# Mutating a helical minibinder against a Penicillium UBC domain

The target is a UBC core domain-containing protein from Penicillium, a member of the ubiquitin-conjugating enzyme fold family.

Target sequence: MAEGRIEKELNSVTRNPPSEYTATSEKDAFHWAVTMQAPIQTPYEGRALQLSVSFPEAYPFDAPKVAFTSRVYHLNVDAKGEIRLNTLQDKWAPNMNMHETLLSIHKLLIEPNPASPADSEIEKLWKSDREAYNRKAMDTVR

The site is mostly loops, comprising target M1, E57, A58, P60, F61, D62, A93, P94 and N95, with R5 contributed by a helix. The binder has 64 residues and meets this site with two helices.

Starting binder: SPDEEELAALEAELAELEEIVDRFIEKGEEGRFTEEDEEEVERASRRAREVFRQAVRVRRRLAQ

On the binder's first helix, L14, E18 and V21 rest against target F61, V21 also reaches target P94 and N95, and I25 meets target N95. The second helix contributes V41, S45, A48, R49 and F52. All structures here are computed, so every effect on binding is a prediction, not a measurement.

Each mutant is compared with the parent, the best design so far. Mutated positions always belong to the binder.

## E18D and V21A

Q: What happens with E to D at position 18 and V to A at position 21?

A: The mutant is predicted to bind far more weakly. In the parent, both residues touch target F61, and V21 also meets target P94 and N95. Shortening both may uncover this largely nonpolar surface, but the mutant cannot be docked reliably, so its contacts are unknown.

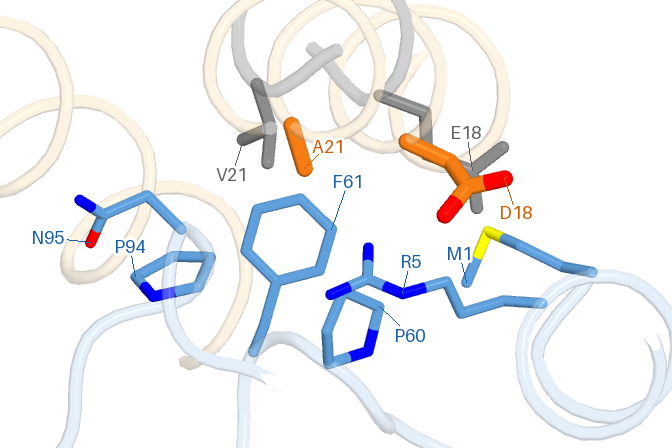
E18D and V21A near target F61, P94 and N95, with old side chains in gray, new ones in orange and target residues in blue. Only one of the repeated predictions is pictured each time, with dashes for its possible hydrogen bonds; the text counts only contacts that most of the models share.

## I25E

Q: How does I to E at position 25 fare?

A: The modelled interaction gets weaker. I25 lies against target N95, and glutamate replaces its branched hydrocarbon with a charged group that is costly to shield from water. That explanation is tentative, because the mutant's placement is uncertain.

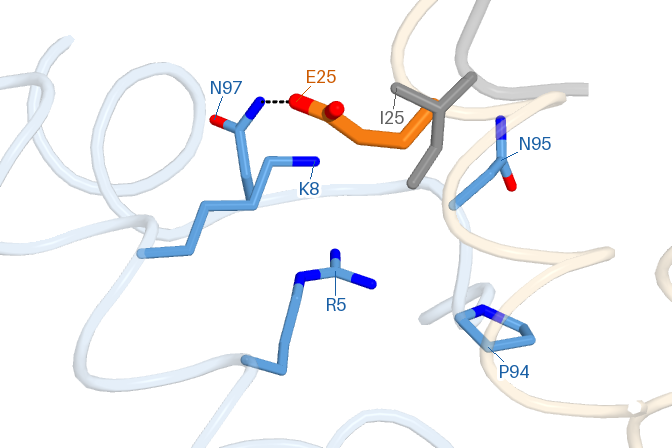
I25E with target R5, K8, P94, N95 and N97.

## I25A and E42R

Q: What about I to A at position 25 with E to R at position 42?

A: The pair is predicted to be deleterious, and it yields no trustworthy binding arrangement. Alanine removes most of the side chain that meets target N95. E42, on the second helix, has no consistent target contact, but its charge reversal could still contribute.

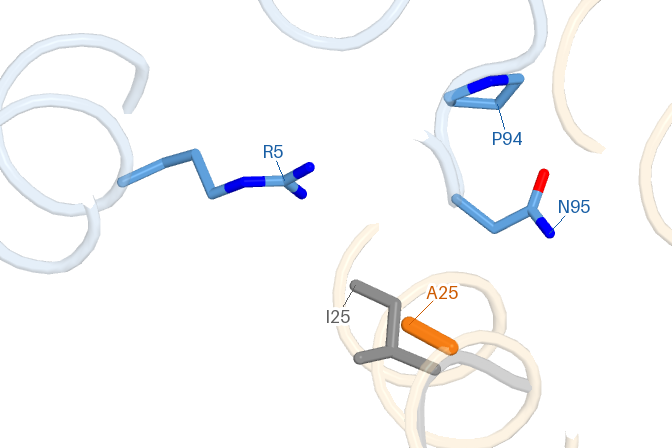
I25A with target R5, P94 and N95.

## S45G

Q: What does S to G at position 45 do?

A: This mutant is predicted to bind more tightly and becomes the parent. On the second helix, S45 presses against target P94, whereas glycine only grazes target P94 and F61. Binder V21 also loses its contact with target F61. Glycine usually destabilizes helices, but removing the serine side chain may relieve crowding here.

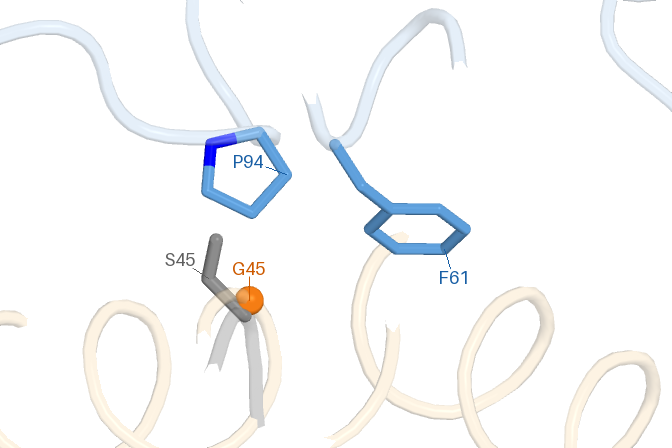
S45G beside target F61 and P94.

## I25E with G45 in place

Q: How does I to E at position 25 behave in this parent?

A: It is far inferior by the score. E25 keeps the contact with target N95 and adds a hydrogen bond to target N97. Elsewhere, binder V21 regains target F61, while binder E18 loses the hydrogen bond it makes in this parent to the backbone of target M1. The new polar contact apparently fails to repay the loss of isoleucine.

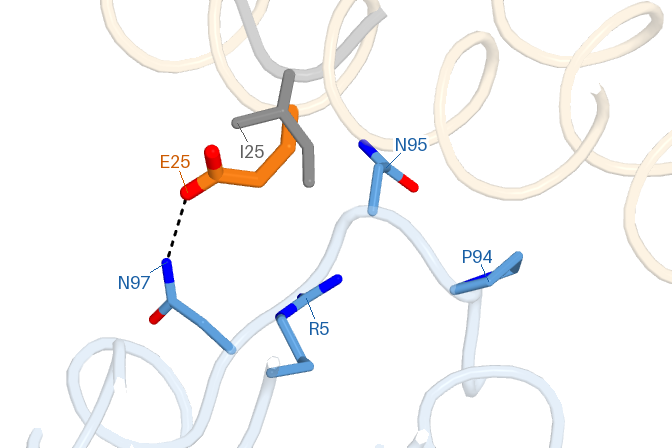
I25E with target R5, P94, N95 and N97.

## I25E and A48G

Q: And if I to E at position 25 comes with A to G at position 48?

A: The combination is predicted to be neutral, so the parent stays. E25 again meets target N95 and hydrogen-bonds to target N97. A48 sits against target F61, which G48 only brushes. Binder L17 now reaches target F61, binder F33 reaches target N95, and binder D22 forms a salt bridge with target R5. Since I25E alone is strongly unfavorable in the same parent, G48 appears to compensate, perhaps by making room for the target's ring.

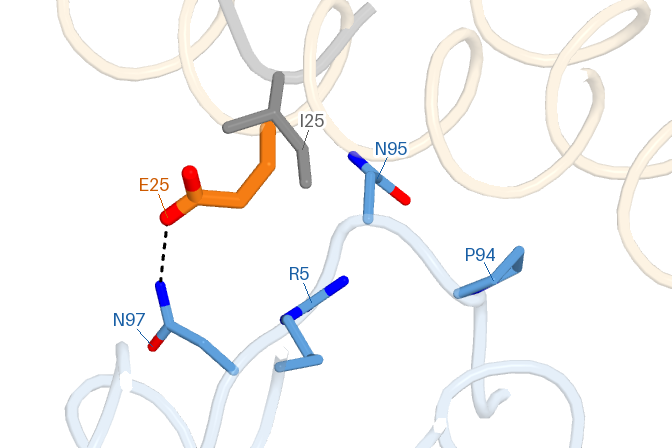
I25E near target N95 and N97, with R5 and P94 also drawn.

## G45V and A48R

Q: What follows from G to V at position 45 and A to R at position 48?

A: The modelled interaction gets much weaker, and the binder has no well-defined position on the target. In the parent, these small residues face target F61, and G45 also skims target P94. Larger side chains plausibly hold the second helix away, though the two effects cannot be separated.

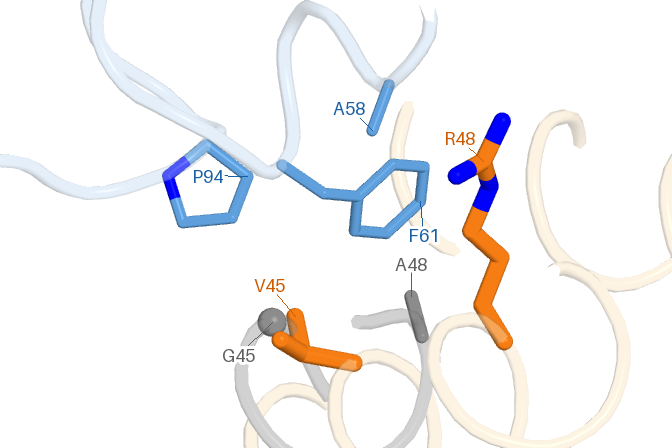
G45V and A48R with target A58, F61 and P94.

## I25A and F52R

Q: How does the binder respond to I to A at position 25 and F to R at position 52?

A: Predicted binding is far weaker. The parent has I25 against target N95 and F52 against target E57 and A58. Arginine could in principle pair with the target's glutamate, but no dependable complex emerges to show this. Giving up hydrophobic packing at both ends of the site is a likely cause.

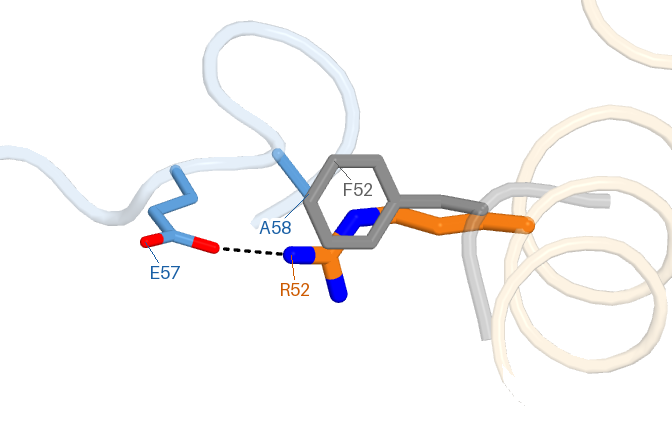
F52R beside target E57 and A58.

## L14V and V21A

Q: What is the effect of L to V at position 14 with V to A at position 21?

A: These mutations together are predicted to be strongly deleterious. In the parent, L14 touches target F61 and V21 touches target P94. Trimming both probably leaves the first helix with too little nonpolar reach, although the mutant's docking is too uncertain to confirm it.

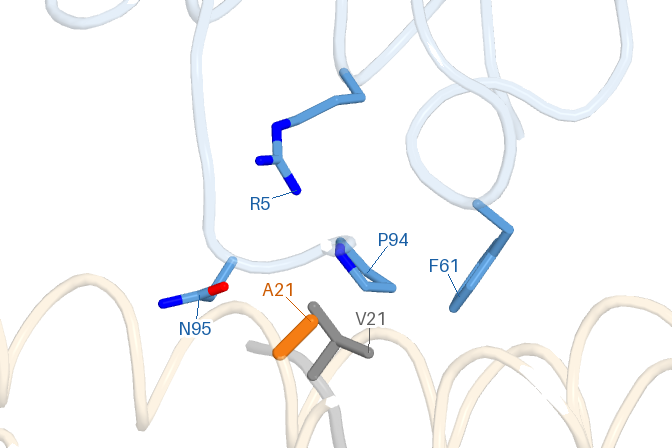
V21A with target R5, F61, P94 and N95.

## E18L and A48G

Q: What comes of E to L at position 18 and A to G at position 48?

A: The modelled interaction gets stronger, and both mutations pass into the new parent. E18 touches target F61 and hydrogen-bonds to the backbone of target M1. Leucine gives up that bond but nestles against target M1, P60 and F61, a nonpolar cluster that should suit it. G48 lightens the contact with target F61, while binder L17 reaches that ring and binder L14 reaches target M1. Leucine is not tested alone, so the gain belongs to the pair.

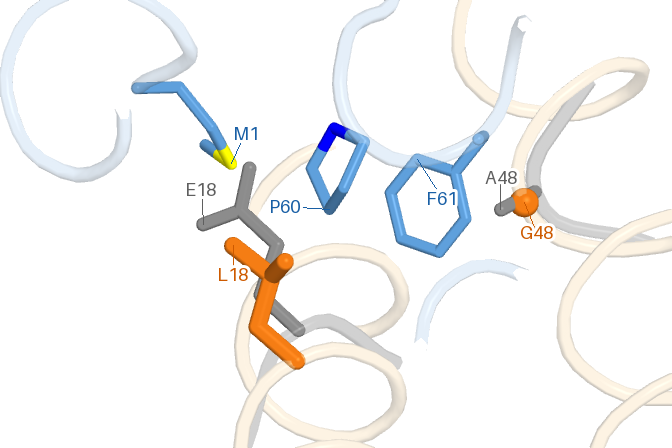
E18L and A48G with target M1, P60 and F61.

## L14G and F52Y

Q: How do L to G at position 14 and F to Y at position 52 compare with the parent?

A: The mutant is far inferior by the score. Y52 keeps the contacts with target E57 and A58 and adds a hydrogen bond to E57. G14 loses leucine's contact with target M1 and only skims target F61. Lost packing and a more flexible first helix may be responsible, but a cost from tyrosine cannot be excluded.

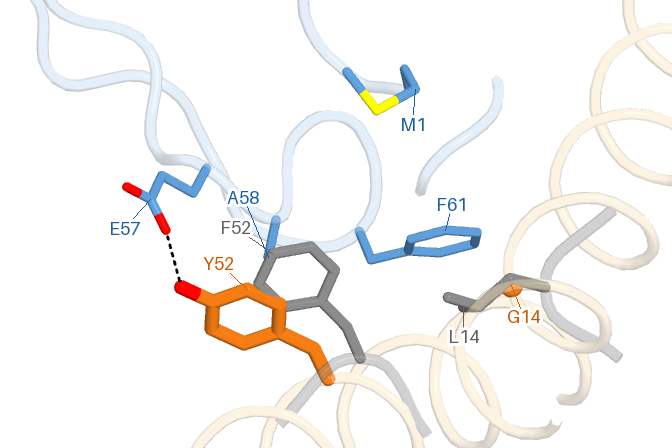
L14G and F52Y with target M1, E57, A58 and F61.

## I25E with L18 and G48 in place

Q: What does I to E at position 25 do in this background?

A: The mutant is predicted to bind more weakly. E25 retains target N95, and both touches and hydrogen-bonds to target N97. Binder D22 and E26 gain salt bridges to target R5 and K8, respectively, and binder E29 hydrogen-bonds to target N97. These additions do not explain the decline, though exposed polar contacts often earn little because water competes for them.

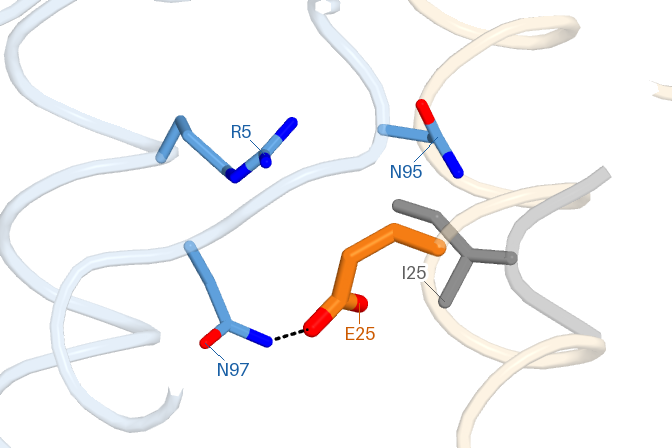
I25E with target R5, N95 and N97.

## F24L and A44V

Q: What about F to L at position 24 and A to V at position 44?

A: The pair is predicted to be beneficial, and this mutant takes over as parent. Neither residue at position 24 holds a lasting target contact, and V44, like A44, only brushes target F61. The contacts do not explain the gain. Better packing between the binder's own helices is one possibility.

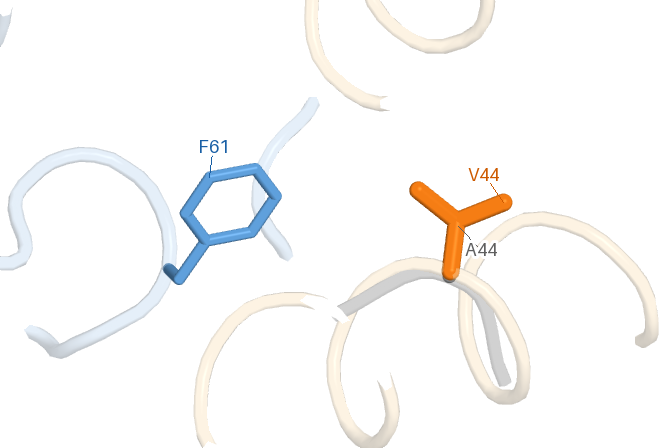
A44V beside target F61.

## F52L

Q: What happens with F to L at position 52 alone?

A: The modelled interaction gets much weaker. F52 spans target E57 and A58, whereas leucine retains only A58. Both side chains are hydrophobic, so the ring's breadth and flat shape seem to matter against this loop.

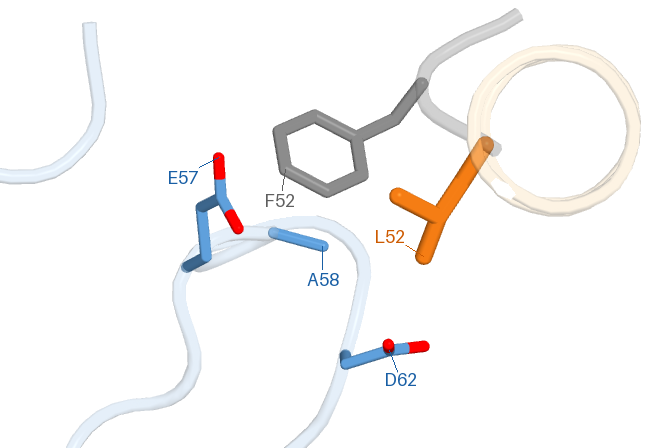
F52L with target E57, A58 and D62.

## I25E and V44L

Q: How does I to E at position 25 fare with V to L at position 44?

A: The mutant is inferior by the score. E25 trades isoleucine's contact with target N95 for a salt bridge to target R5 and a hydrogen bond to target N97, and binder D22 also pairs with target R5. L44, like valine, scarcely meets target F61. The decline fits the cost of I25E alone in earlier parents, leaving leucine's share unknown.

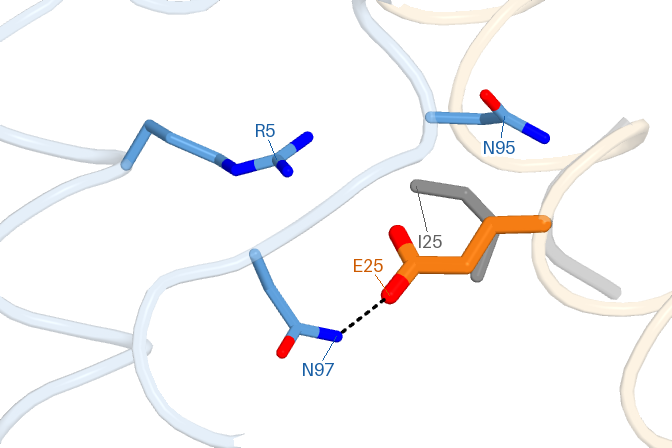
I25E alongside target R5, N95 and N97.

## I25M and F52L

Q: What do I to M at position 25 and F to L at position 52 do together?

A: Binding is predicted to be much weaker. M25 keeps target N95 and extends to target R5. L52 holds target A58 and reaches target F61, but again loses target E57. F52L alone carries a large penalty, so methionine offers no rescue, and its own effect is unclear.

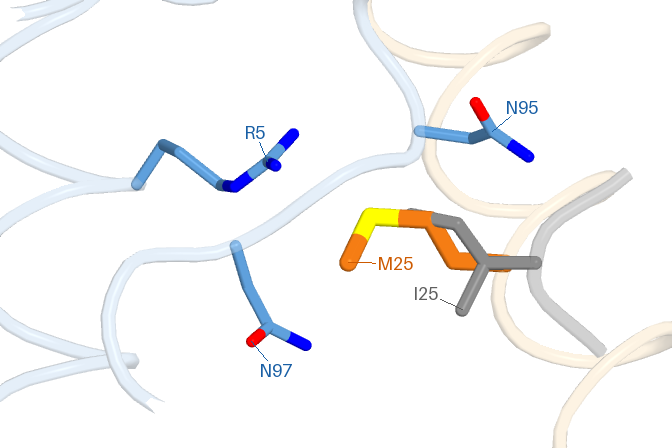
I25M with target R5, N95 and N97.

## L17F and I25V

Q: What is the result of L to F at position 17 and I to V at position 25?

A: They are predicted to be strongly deleterious. F17 still meets target F61 and V25 still meets target N95, so the contacts give no explanation. The ring may crowd its neighbors, or the shorter valine may fit less snugly.

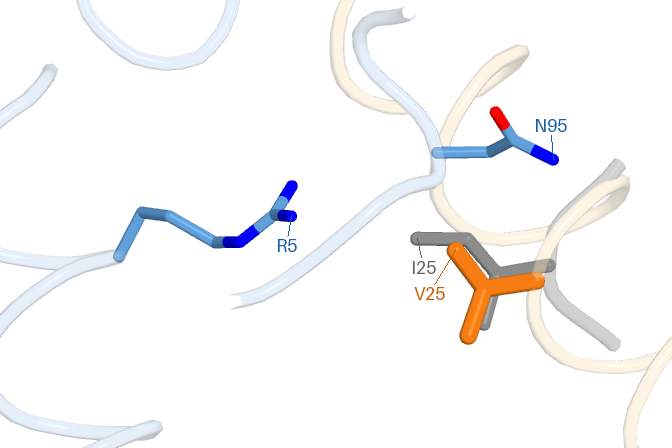
I25V with target R5 and N95.

## The design and its interface

The best design carries E18L, F24L, A44V, S45G and A48G. It is far superior to the starting binder by the score, and its interface is modelled with confidence.

Final binder: SPDEEELAALEAELAELLEIVDRLIEKGEEGRFTEEDEEEVERVGRRGREVFRQAVRVRRRLAQ

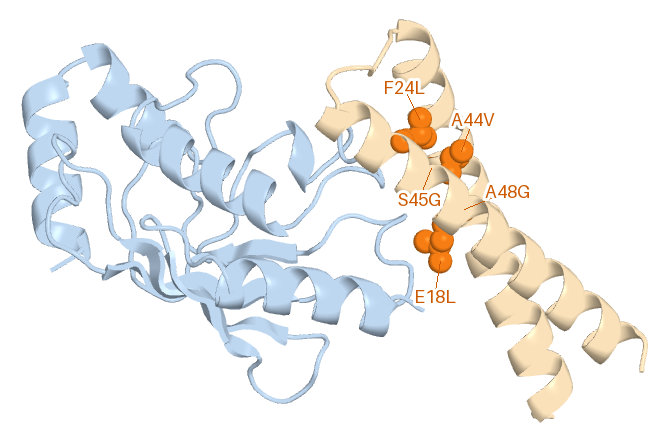
The whole final complex, with the target in pale blue, the binder in pale orange and side chains that differ from the start as orange spheres.

The predictions favor a largely hydrophobic surface built around target F61. Binder L17 and L18 cover that ring, and L18 extends to target M1 and P60. Binder R49, never varied, touches target F61 and D62 and hydrogen-bonds to the backbone of F61. On one flank, binder V21 meets target P94, I25 meets target N95, and V41 meets both. On the other, phenylalanine is the preferred residue at binder position 52, against target E57 and A58.

Where the second helix passes target F61 and P94, the models favor minimal side chains, with glycine at binder positions 45 and 48. Binder L24 and V44 are favored as a pair, despite making little target contact.

The predictions argue against glutamate at binder position 25 and leucine at 52. With less certainty, since the evidence comes from paired mutations, they also disfavor bulk at 17, 45 and 48 and shorter side chains at 14, 21 and 25. Added hydrogen bonds and salt bridges do not appear to replace close nonpolar packing on this target.